Antibody variants against a Chryseobacterium SMI1/KNR4 family protein

The surface that the antibody Fv covered on its target, an SMI1/KNR4 family protein from Chryseobacterium, ran from loops rich in glutamate and aspartate to a helix bearing lysines, leucine and aromatic rings. All structures and effects on binding described here were computed rather than measured, and may be mistaken.

Target sequence: MNWEPITLEELSLEISKGEKEMSPENFQFWNEIKFTTTKWTEHEFGDEGGGFWAVAKYKNFILYYNDIEDGFNISEFEKDGEIKEYGAEQDELQFALIKLRKLIEYYKI

Starting antibody: VH: QVQLQESGPGLVKPSQTLSLTCSFSGFDSTNKRSKIGWIRQPSGKGLEWLAHIGSRQRKLYNPSLKSRLTISKDTSKNQVSLKITSVTAADTAVYFCARLDRVYGSEESWGQGTLVTVSS VL: DIQMTQSTSSLSASVGDRVTITCRASQSRFGVFNWYQQKPGKAVKLLIYWPVAFQSGVPSRFSGSGSGTDYTLTISSLQQEDFATYFCQQRYMAYFTFGQGTKLEIK

Modelled complex:
């Protein structure tokens, strides 16, 4: 009804909030993988706001903000600009980074 | 402690509207990231998600059923309701209400379910 | 869309057995799988957010494994309270897609 896509200003605040709460190790990791935010497509629900804001990339994994669920999420991708998996997590950035590091560790590739 | 209790009509005739109510307690449902929804299970079959009210009270529906579903939340009563229009025998199932929050550290909690039979 | 298949609908076992329940996704995806437990007349419970985390209070005898499209839930030494139906679920959409379930019964 009254849902609106997150603005870049609002996203920047979410990112800054997460950065303040990161461990030094995770802050360093974040700085190694983050990039200038851009919208990536997501075919199930992402079209409602013109995609989701992607914020970091590590190998074939993308970290993006799902502004429908209000959380940072992780997906594989095969083509740049295309989110493969809709994630329903509602995590702040620092926790999404912890999850990403656990997945990297488990899959060690 | 978290509790969710479903209530429903038990028996509904084909073509009518099925109405379900979930009454819950033991958690803060006013949080903007609160997610409460409905899942059903036909006898001897798997679980099928129907709908939830999620972040900022956004309503999401199973795409294959969306035209027949209406979910609503009454925060003052701690209730979430689901309506399913134009029911058929295929809608016979146990209906579950669940806390589906996916905020780091939260836990999923499901009610015990209520059986609804669609029969003439 | 993604379909989850549990090819074994029922499995008989005895207390103390090692039990493995399998689940196959129709597409190879980033391998975050949920496993749920449902006991008759009881609420459904999330067991594993594999490989990222276990839910609080889940006994250590439960473990997950898998890759690509194939995933397993293992119970290393079956207890009386573990007889239940187990569902897999992989998150791809706003909605939840579940396997059909595997009922674990007393032999």

Numbering ran sequentially along each chain, without an antibody numbering scheme. Antibody residues are marked heavy-chain or light-chain, and unmarked residues belong to the target. Each variant was built on the running best, initially the starting antibody, and its mutations were carried forward only if it outperformed that design.

The first variant combined light-chain R29Y and light-chain Y95F. The arginine had rested against E85, near the like charge of K84, and the tyrosine had grazed E44. The pair underperformed the starting antibody in silico. Neither new ring found a steady contact, so the variant may have given up useful polar groups beside acidic residues for little return.

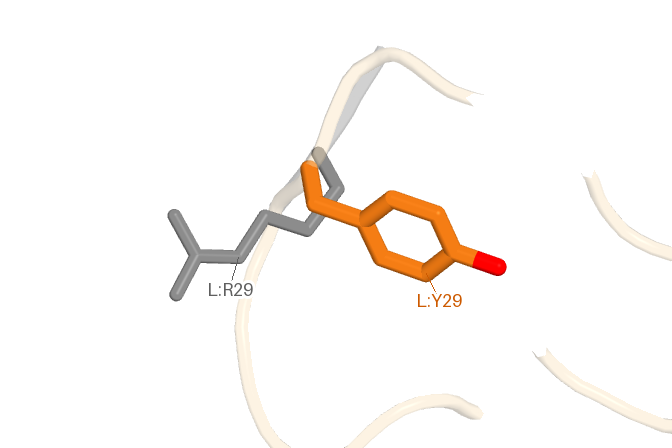
Light-chain R29Y is shown with the old side chain gray and the new one orange; target residues, blue in close-ups, were too distant to draw. Each close-up shows one of several predicted models, with close polar atoms joined by dashes; only those that persist from model to model count as bonds in the text.

Heavy-chain S55K, light-chain M93E and light-chain Y95R were tried together. The serine had lain against E69 and hydrogen-bonded to D70, the methionine had packed against E44, and the tyrosine had brushed E44. In silico, this variant underperformed. Neither new basic residue found a steady partner, the glutamate sat near E44, and heavy-chain R33 lost its salt bridge to E14. Repulsion between the acids plausibly added to the cost of the lost bonds.

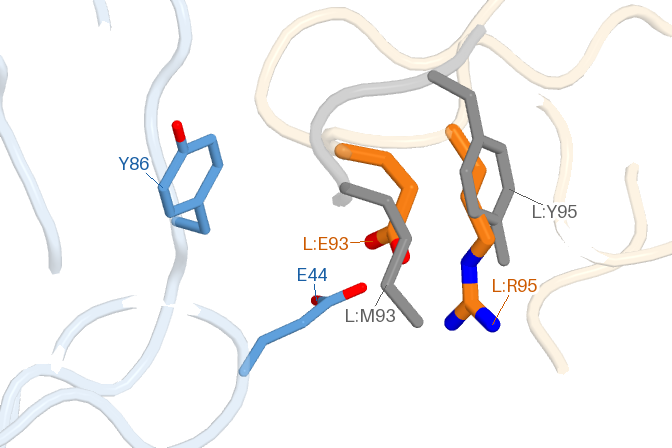
Light-chain M93E and light-chain Y95R are shown with target E44 and Y86.

Next came heavy-chain Y104N, light-chain F30I and light-chain Y49K. The heavy-chain tyrosine had contacted F95, K99 and, through its backbone, D91. The phenylalanine had nestled among F61, I74, S75, E76 and L103, and the light-chain tyrosine had touched K99. The combination underperformed in silico. Asparagine kept F95 and bonded to E92, isoleucine lost I74, and lysine made no steady contact. Removing these rings probably thinned the packing around the helix.

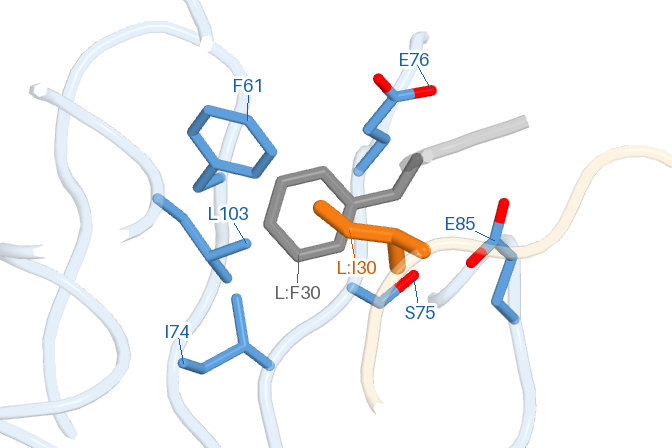
Light-chain F30I is shown among target F61, I74, S75, E76, E85 and L103.

Heavy-chain R102I replaced an arginine that had lain along A88 to Q90, with a salt bridge to E89 and backbone hydrogen bonding to Q90. With it came light-chain F30V, at the F61 patch, and light-chain M93K, beside E44. This set underperformed the running best in silico. Isoleucine only skimmed Q90 and D91, and valine retained just F61 and E76. Those losses likely outweighed the lysine's new salt bridge to E44.

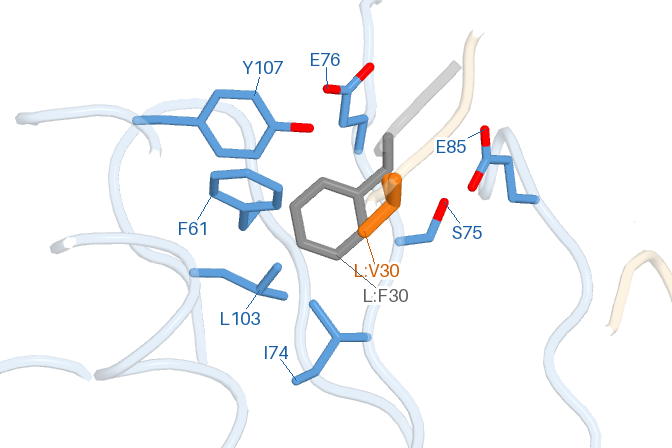
Light-chain F30V is shown with target residues including F61, I74, E76 and L103.

Heavy-chain K35Y was paired with light-chain A94W. The lysine had formed a salt bridge with E69 and bonded to the A88 backbone, while the alanine had touched F45 and Y86. The result underperformed in silico. Tyrosine merely leaned on Q90, and tryptophan reached the same partners as alanine. Losing the positive charge beside E69 seemed the likelier cause.

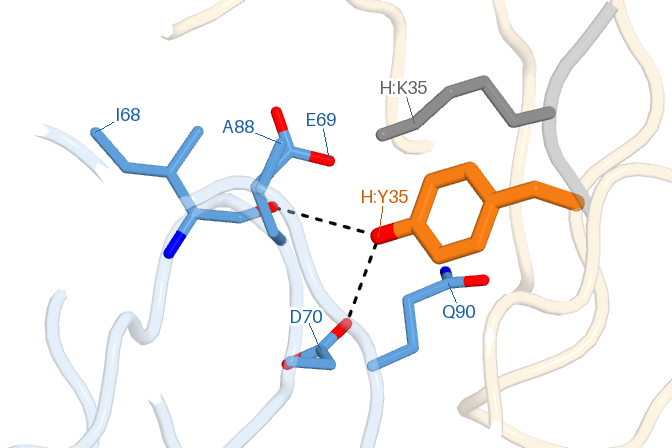
Heavy-chain K35Y is shown with target I68, E69, D70, A88 and Q90.

Heavy-chain G54L and light-chain A53F changed residues with no steady target contact, while light-chain M93K replaced the methionine against E44. Together they outperformed the starting antibody in silico, and the variant became the running best. Leucine packed against E69, phenylalanine lay on K99 and K102, and lysine formed a salt bridge with E44. Adding contact while preserving the main polar bonds may have helped, though no single mutation could be credited.

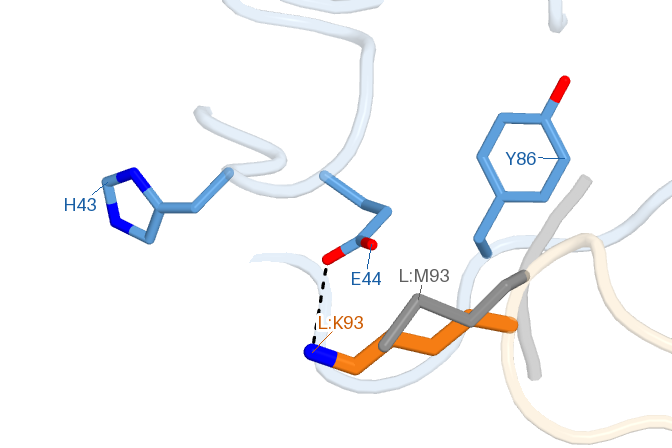
Light-chain M93K is shown beside target H43, E44 and Y86.

On that background, heavy-chain S34A, light-chain R91L and light-chain Y95I replaced residues that had, respectively, grazed Q90, packed against A88 and hydrogen-bonded to E44. The variant performed about as well as the running best in silico. Leucine still touched A88, whereas alanine and isoleucine had no steady partners, suggesting that these polar side chains were dispensable.

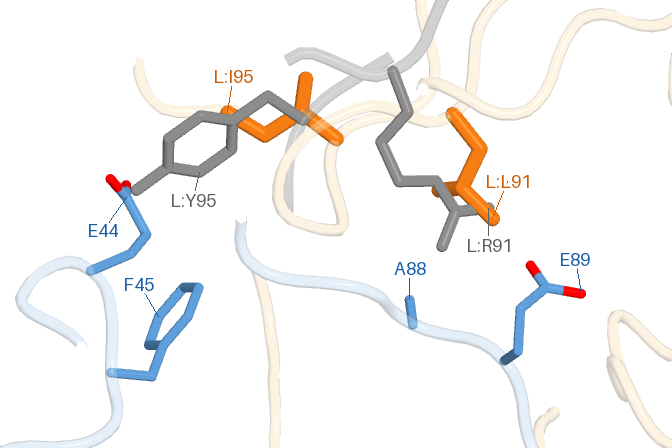
Light-chain R91L and light-chain Y95I are shown with target E44, F45, A88 and E89.

Another variant carried heavy-chain S55G, light-chain R29N and light-chain F53S. The serine had by then only brushed D70, the arginine had paired with E85, and the phenylalanine had covered K99 and K102. Performance in silico was essentially unchanged. The new residues made little or no contact, so the recently added ring was probably not essential to the earlier gain.

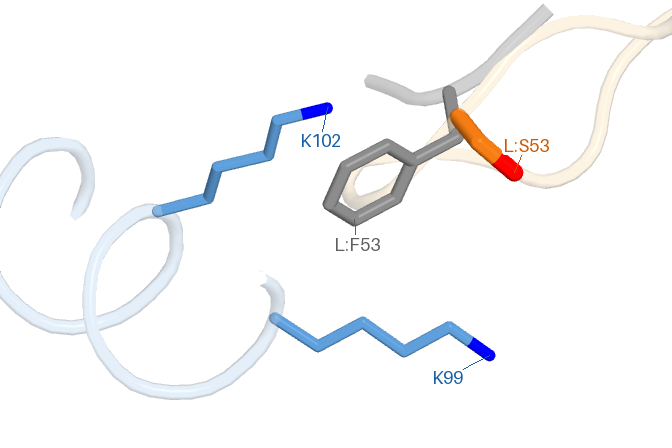
Light-chain F53S is shown with target K99 and K102.

Heavy-chain R33N was combined with light-chain F30K. The arginine had formed salt bridges with E14 and E92 and bonded to the backbones of D70 and Q90; the phenylalanine had touched F61, E76, L103 and Y107. In silico, the pair underperformed. Asparagine kept some backbone bonding but no salt bridges, and lysine lay against F61, Y107 and I109, without L103. Both removing charge from an acidic site and adding it to a largely hydrophobic one could have hurt.

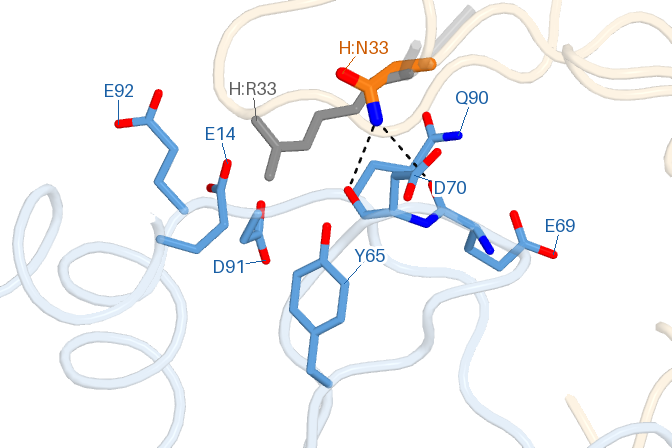
Heavy-chain R33N is shown with target residues including E14, D70, Q90 and E92.

The same arginine was changed by heavy-chain R33Y, alongside heavy-chain S34R and light-chain V52Y, where serine had skimmed Q90 and valine had touched Y106. This variant underperformed in silico. The heavy-chain tyrosine held only Q90, and the new arginine found no steady partner, suggesting that a neighboring charge could not substitute. The light-chain tyrosine reached K99 and L103, but light-chain F53 lost its hold on the helix.

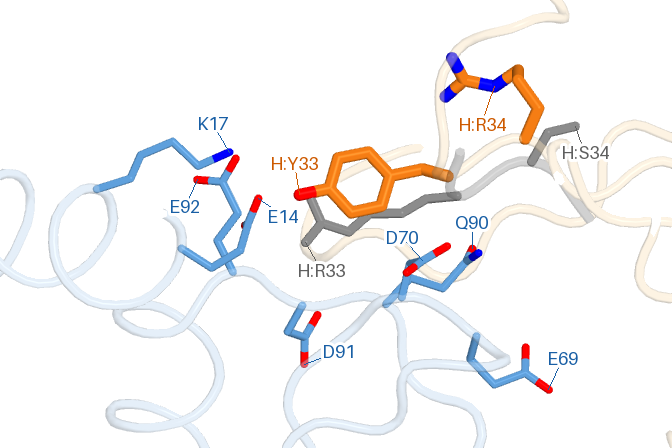
Heavy-chain R33Y and heavy-chain S34R are shown with target residues including E14, D70, Q90 and E92.

Heavy-chain R58I, heavy-chain Y104K and light-chain F30V followed. The arginine had paired with E48 and touched I68, the tyrosine had contacted D91, F95 and K99, and the phenylalanine had occupied the F61 patch. They underperformed the running best in silico. Isoleucine packed against W3 and I68 without the salt bridge, lysine had no steady contact, and valine lost Y107. Heavy-chain R102 also lost its backbone pairing with Q90, hinting that its loop had loosened.

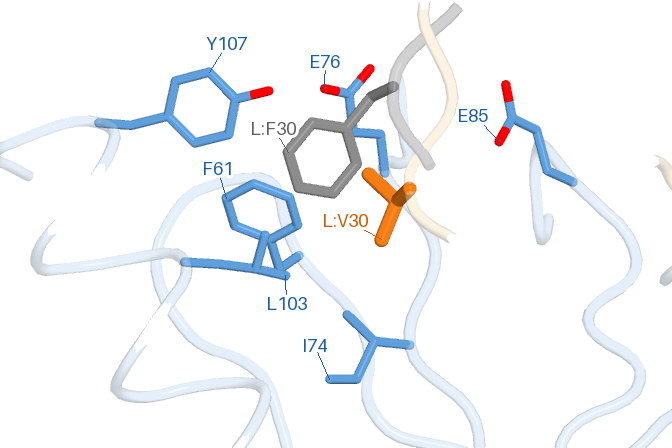
Light-chain F30V is shown with target residues including F61, E76, L103 and Y107.

Heavy-chain Y104K, at the tyrosine on F95 and K99, was then paired with heavy-chain R56K, whose arginine had touched W3, bonded to the D67 backbone and formed a salt bridge with D70. The variant underperformed in silico. Heavy-chain K56 lay against M1, N2 and W3, while heavy-chain K104 made no steady contact. Positive charge alone apparently could not reproduce the bonding of arginine's longer, forked side chain.

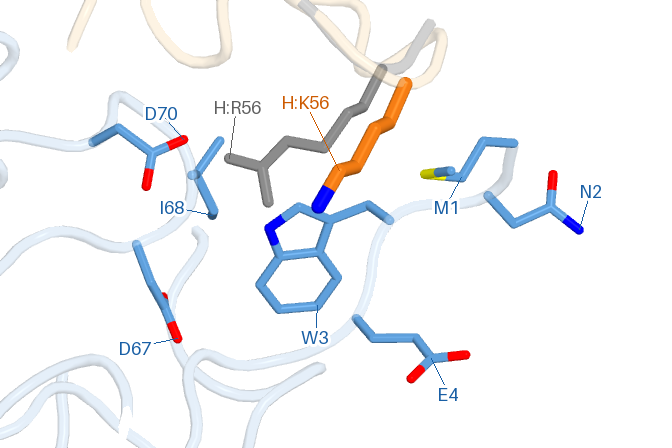
Heavy-chain R56K is shown with target residues including M1, N2, W3, D67 and D70.

Light-chain V52F and light-chain R91T replaced a valine against Y106 and an arginine against A88. In silico, this pair outperformed the running best and was carried forward. Phenylalanine spread over K99, K102 and L103 and made a backbone hydrogen bond to K102, while threonine scarcely reached A88. Light-chain Y49 gained a hydrogen bond to E89, although light-chain F53 lost its lysine contacts. The new ring plausibly suited the leucine and the lysines' hydrocarbon stems, but neither mutation was tested alone.

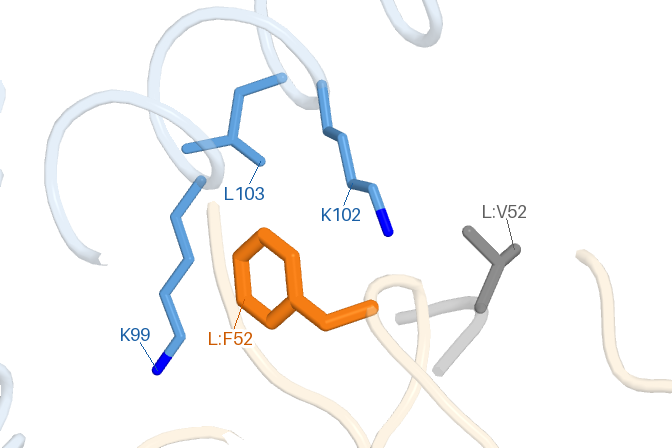
Light-chain V52F is shown against target K99, K102 and L103.

In this new setting, heavy-chain Y104K accompanied light-chain R29V. The tyrosine had still contacted D91, F95 and K99, and the arginine had formed a salt bridge with E85. The combination underperformed in silico. Lysine retained only F95, valine had no steady partner, and the antibody shifted on the target, with heavy-chain R33 losing E92. The tyrosine may have helped to seat the heavy chain.

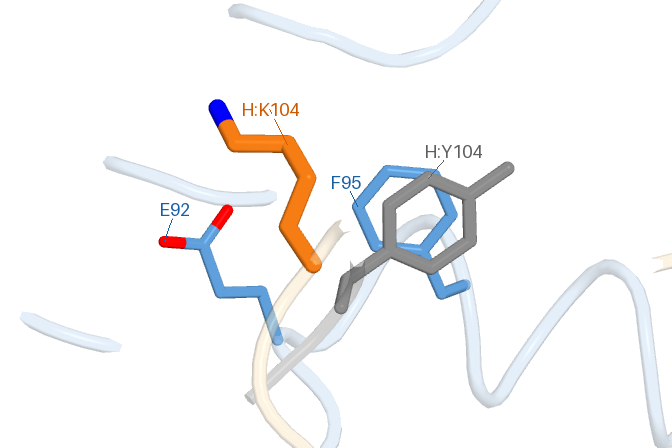
Heavy-chain Y104K is shown with target E92 and F95.

Light-chain F52I and light-chain K93A altered the ring on K99, K102 and L103 and the lysine paired with E44. The variant roughly matched the running best in silico. Isoleucine touched Y106 instead, and alanine stayed against E44 without a salt bridge. New contacts, including a hydrogen bond from light-chain W50 to E89, may have compensated.

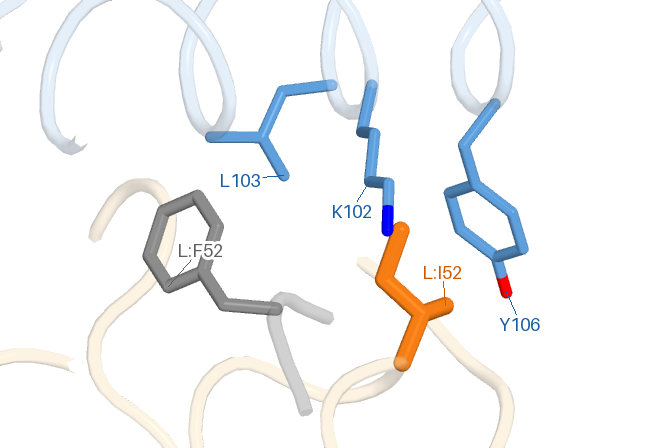
Light-chain F52I is shown with target K102, L103 and Y106.

Heavy-chain R33H, light-chain Y49N and light-chain A94N replaced the arginine bridging E14 and E92, the tyrosine bonded to E89 and the alanine on Y86. In silico, the set underperformed. Histidine kept D70 and Q90 but lost the salt bridges, light-chain N49 only grazed E89 and K99, and light-chain N94 stayed on Y86. Loss of the arginine's charge and reach was again a likely contributor.

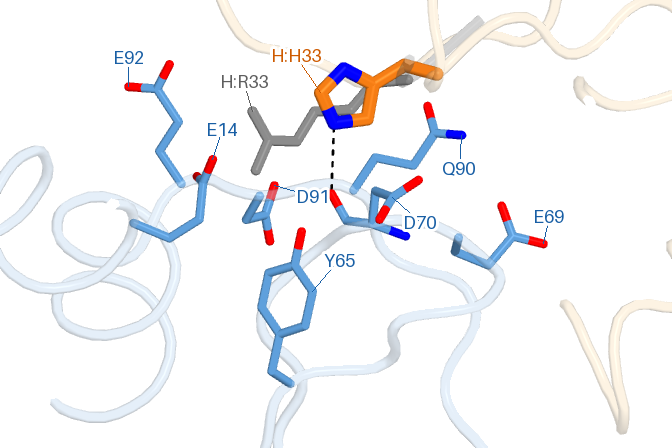
Heavy-chain R33H is shown with target residues including E14, D70, Q90 and E92.

Light-chain Y49V and light-chain Y95W changed tyrosines that had bonded to E89 and rested on F45, respectively. The variant came out about level with the running best in silico. Valine made no steady contact and tryptophan only brushed E44, suggesting that both tyrosines were peripheral.

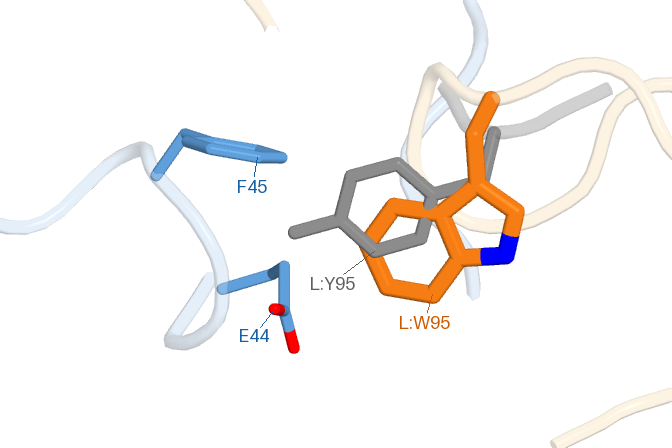
Light-chain Y95W is shown with target E44 and F45.

The best design overall carried heavy-chain G54L and the light-chain mutations V52F, A53F, R91T and M93K. It outperformed the starting antibody in silico, and its interface was predicted with confidence.

Final antibody: VH: QVQLQESGPGLVKPSQTLSLTCSFSGFDSTNKRSKIGWIRQPSGKGLEWLAHILSRQRKLYNPSLKSRLTISKDTSKNQVSLKITSVTAADTAVYFCARLDRVYGSEESWGQGTLVTVSS VL: DIQMTQSTSSLSASVGDRVTITCRASQSRFGVFNWYQQKPGKAVKLLIYWPFFFQSGVPSRFSGSGSGTDYTLTISSLQQEDFATYFCQQTYKAYFTFGQGTKLEIK

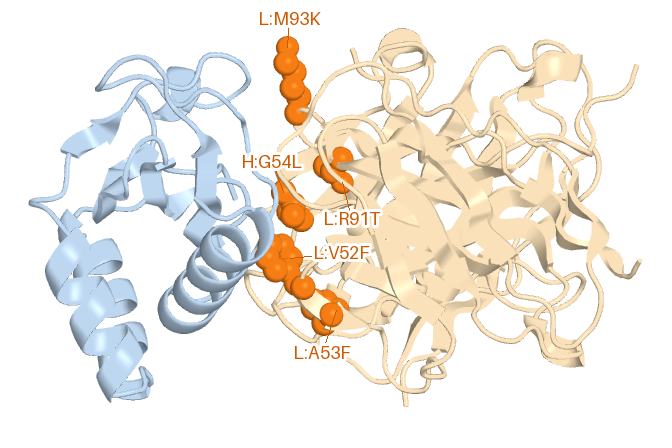
The whole final complex is shown with the target pale blue, the antibody pale orange and the mutated side chains as orange spheres.

The predictions favored a basic heavy chain facing the target's acids: heavy-chain R33 at E14 and E92, heavy-chain K35 at E69, heavy-chain R56 at D70 and heavy-chain R58 at E48, with heavy-chain R102 lying along E89 and Q90. They also favored aromatic rings at heavy-chain Y104, against F95 and K99, and light-chain F30, against the F61 patch. Every variant that replaced one of these underperformed, although mutations always came in groups, so each position's importance remained an inference.

Around that core, the predicted gains came with larger hydrophobic side chains at heavy-chain 54, beside I68 and E69, and light-chain 52, on the helix, where isoleucine also appeared acceptable. Light-chain positions 53, 91 and 93 tolerated alternatives. The predictions argued against putting an acid beside E44, shrinking or charging the core aromatic residues, and exchanging the core basic residues, even arginine for lysine.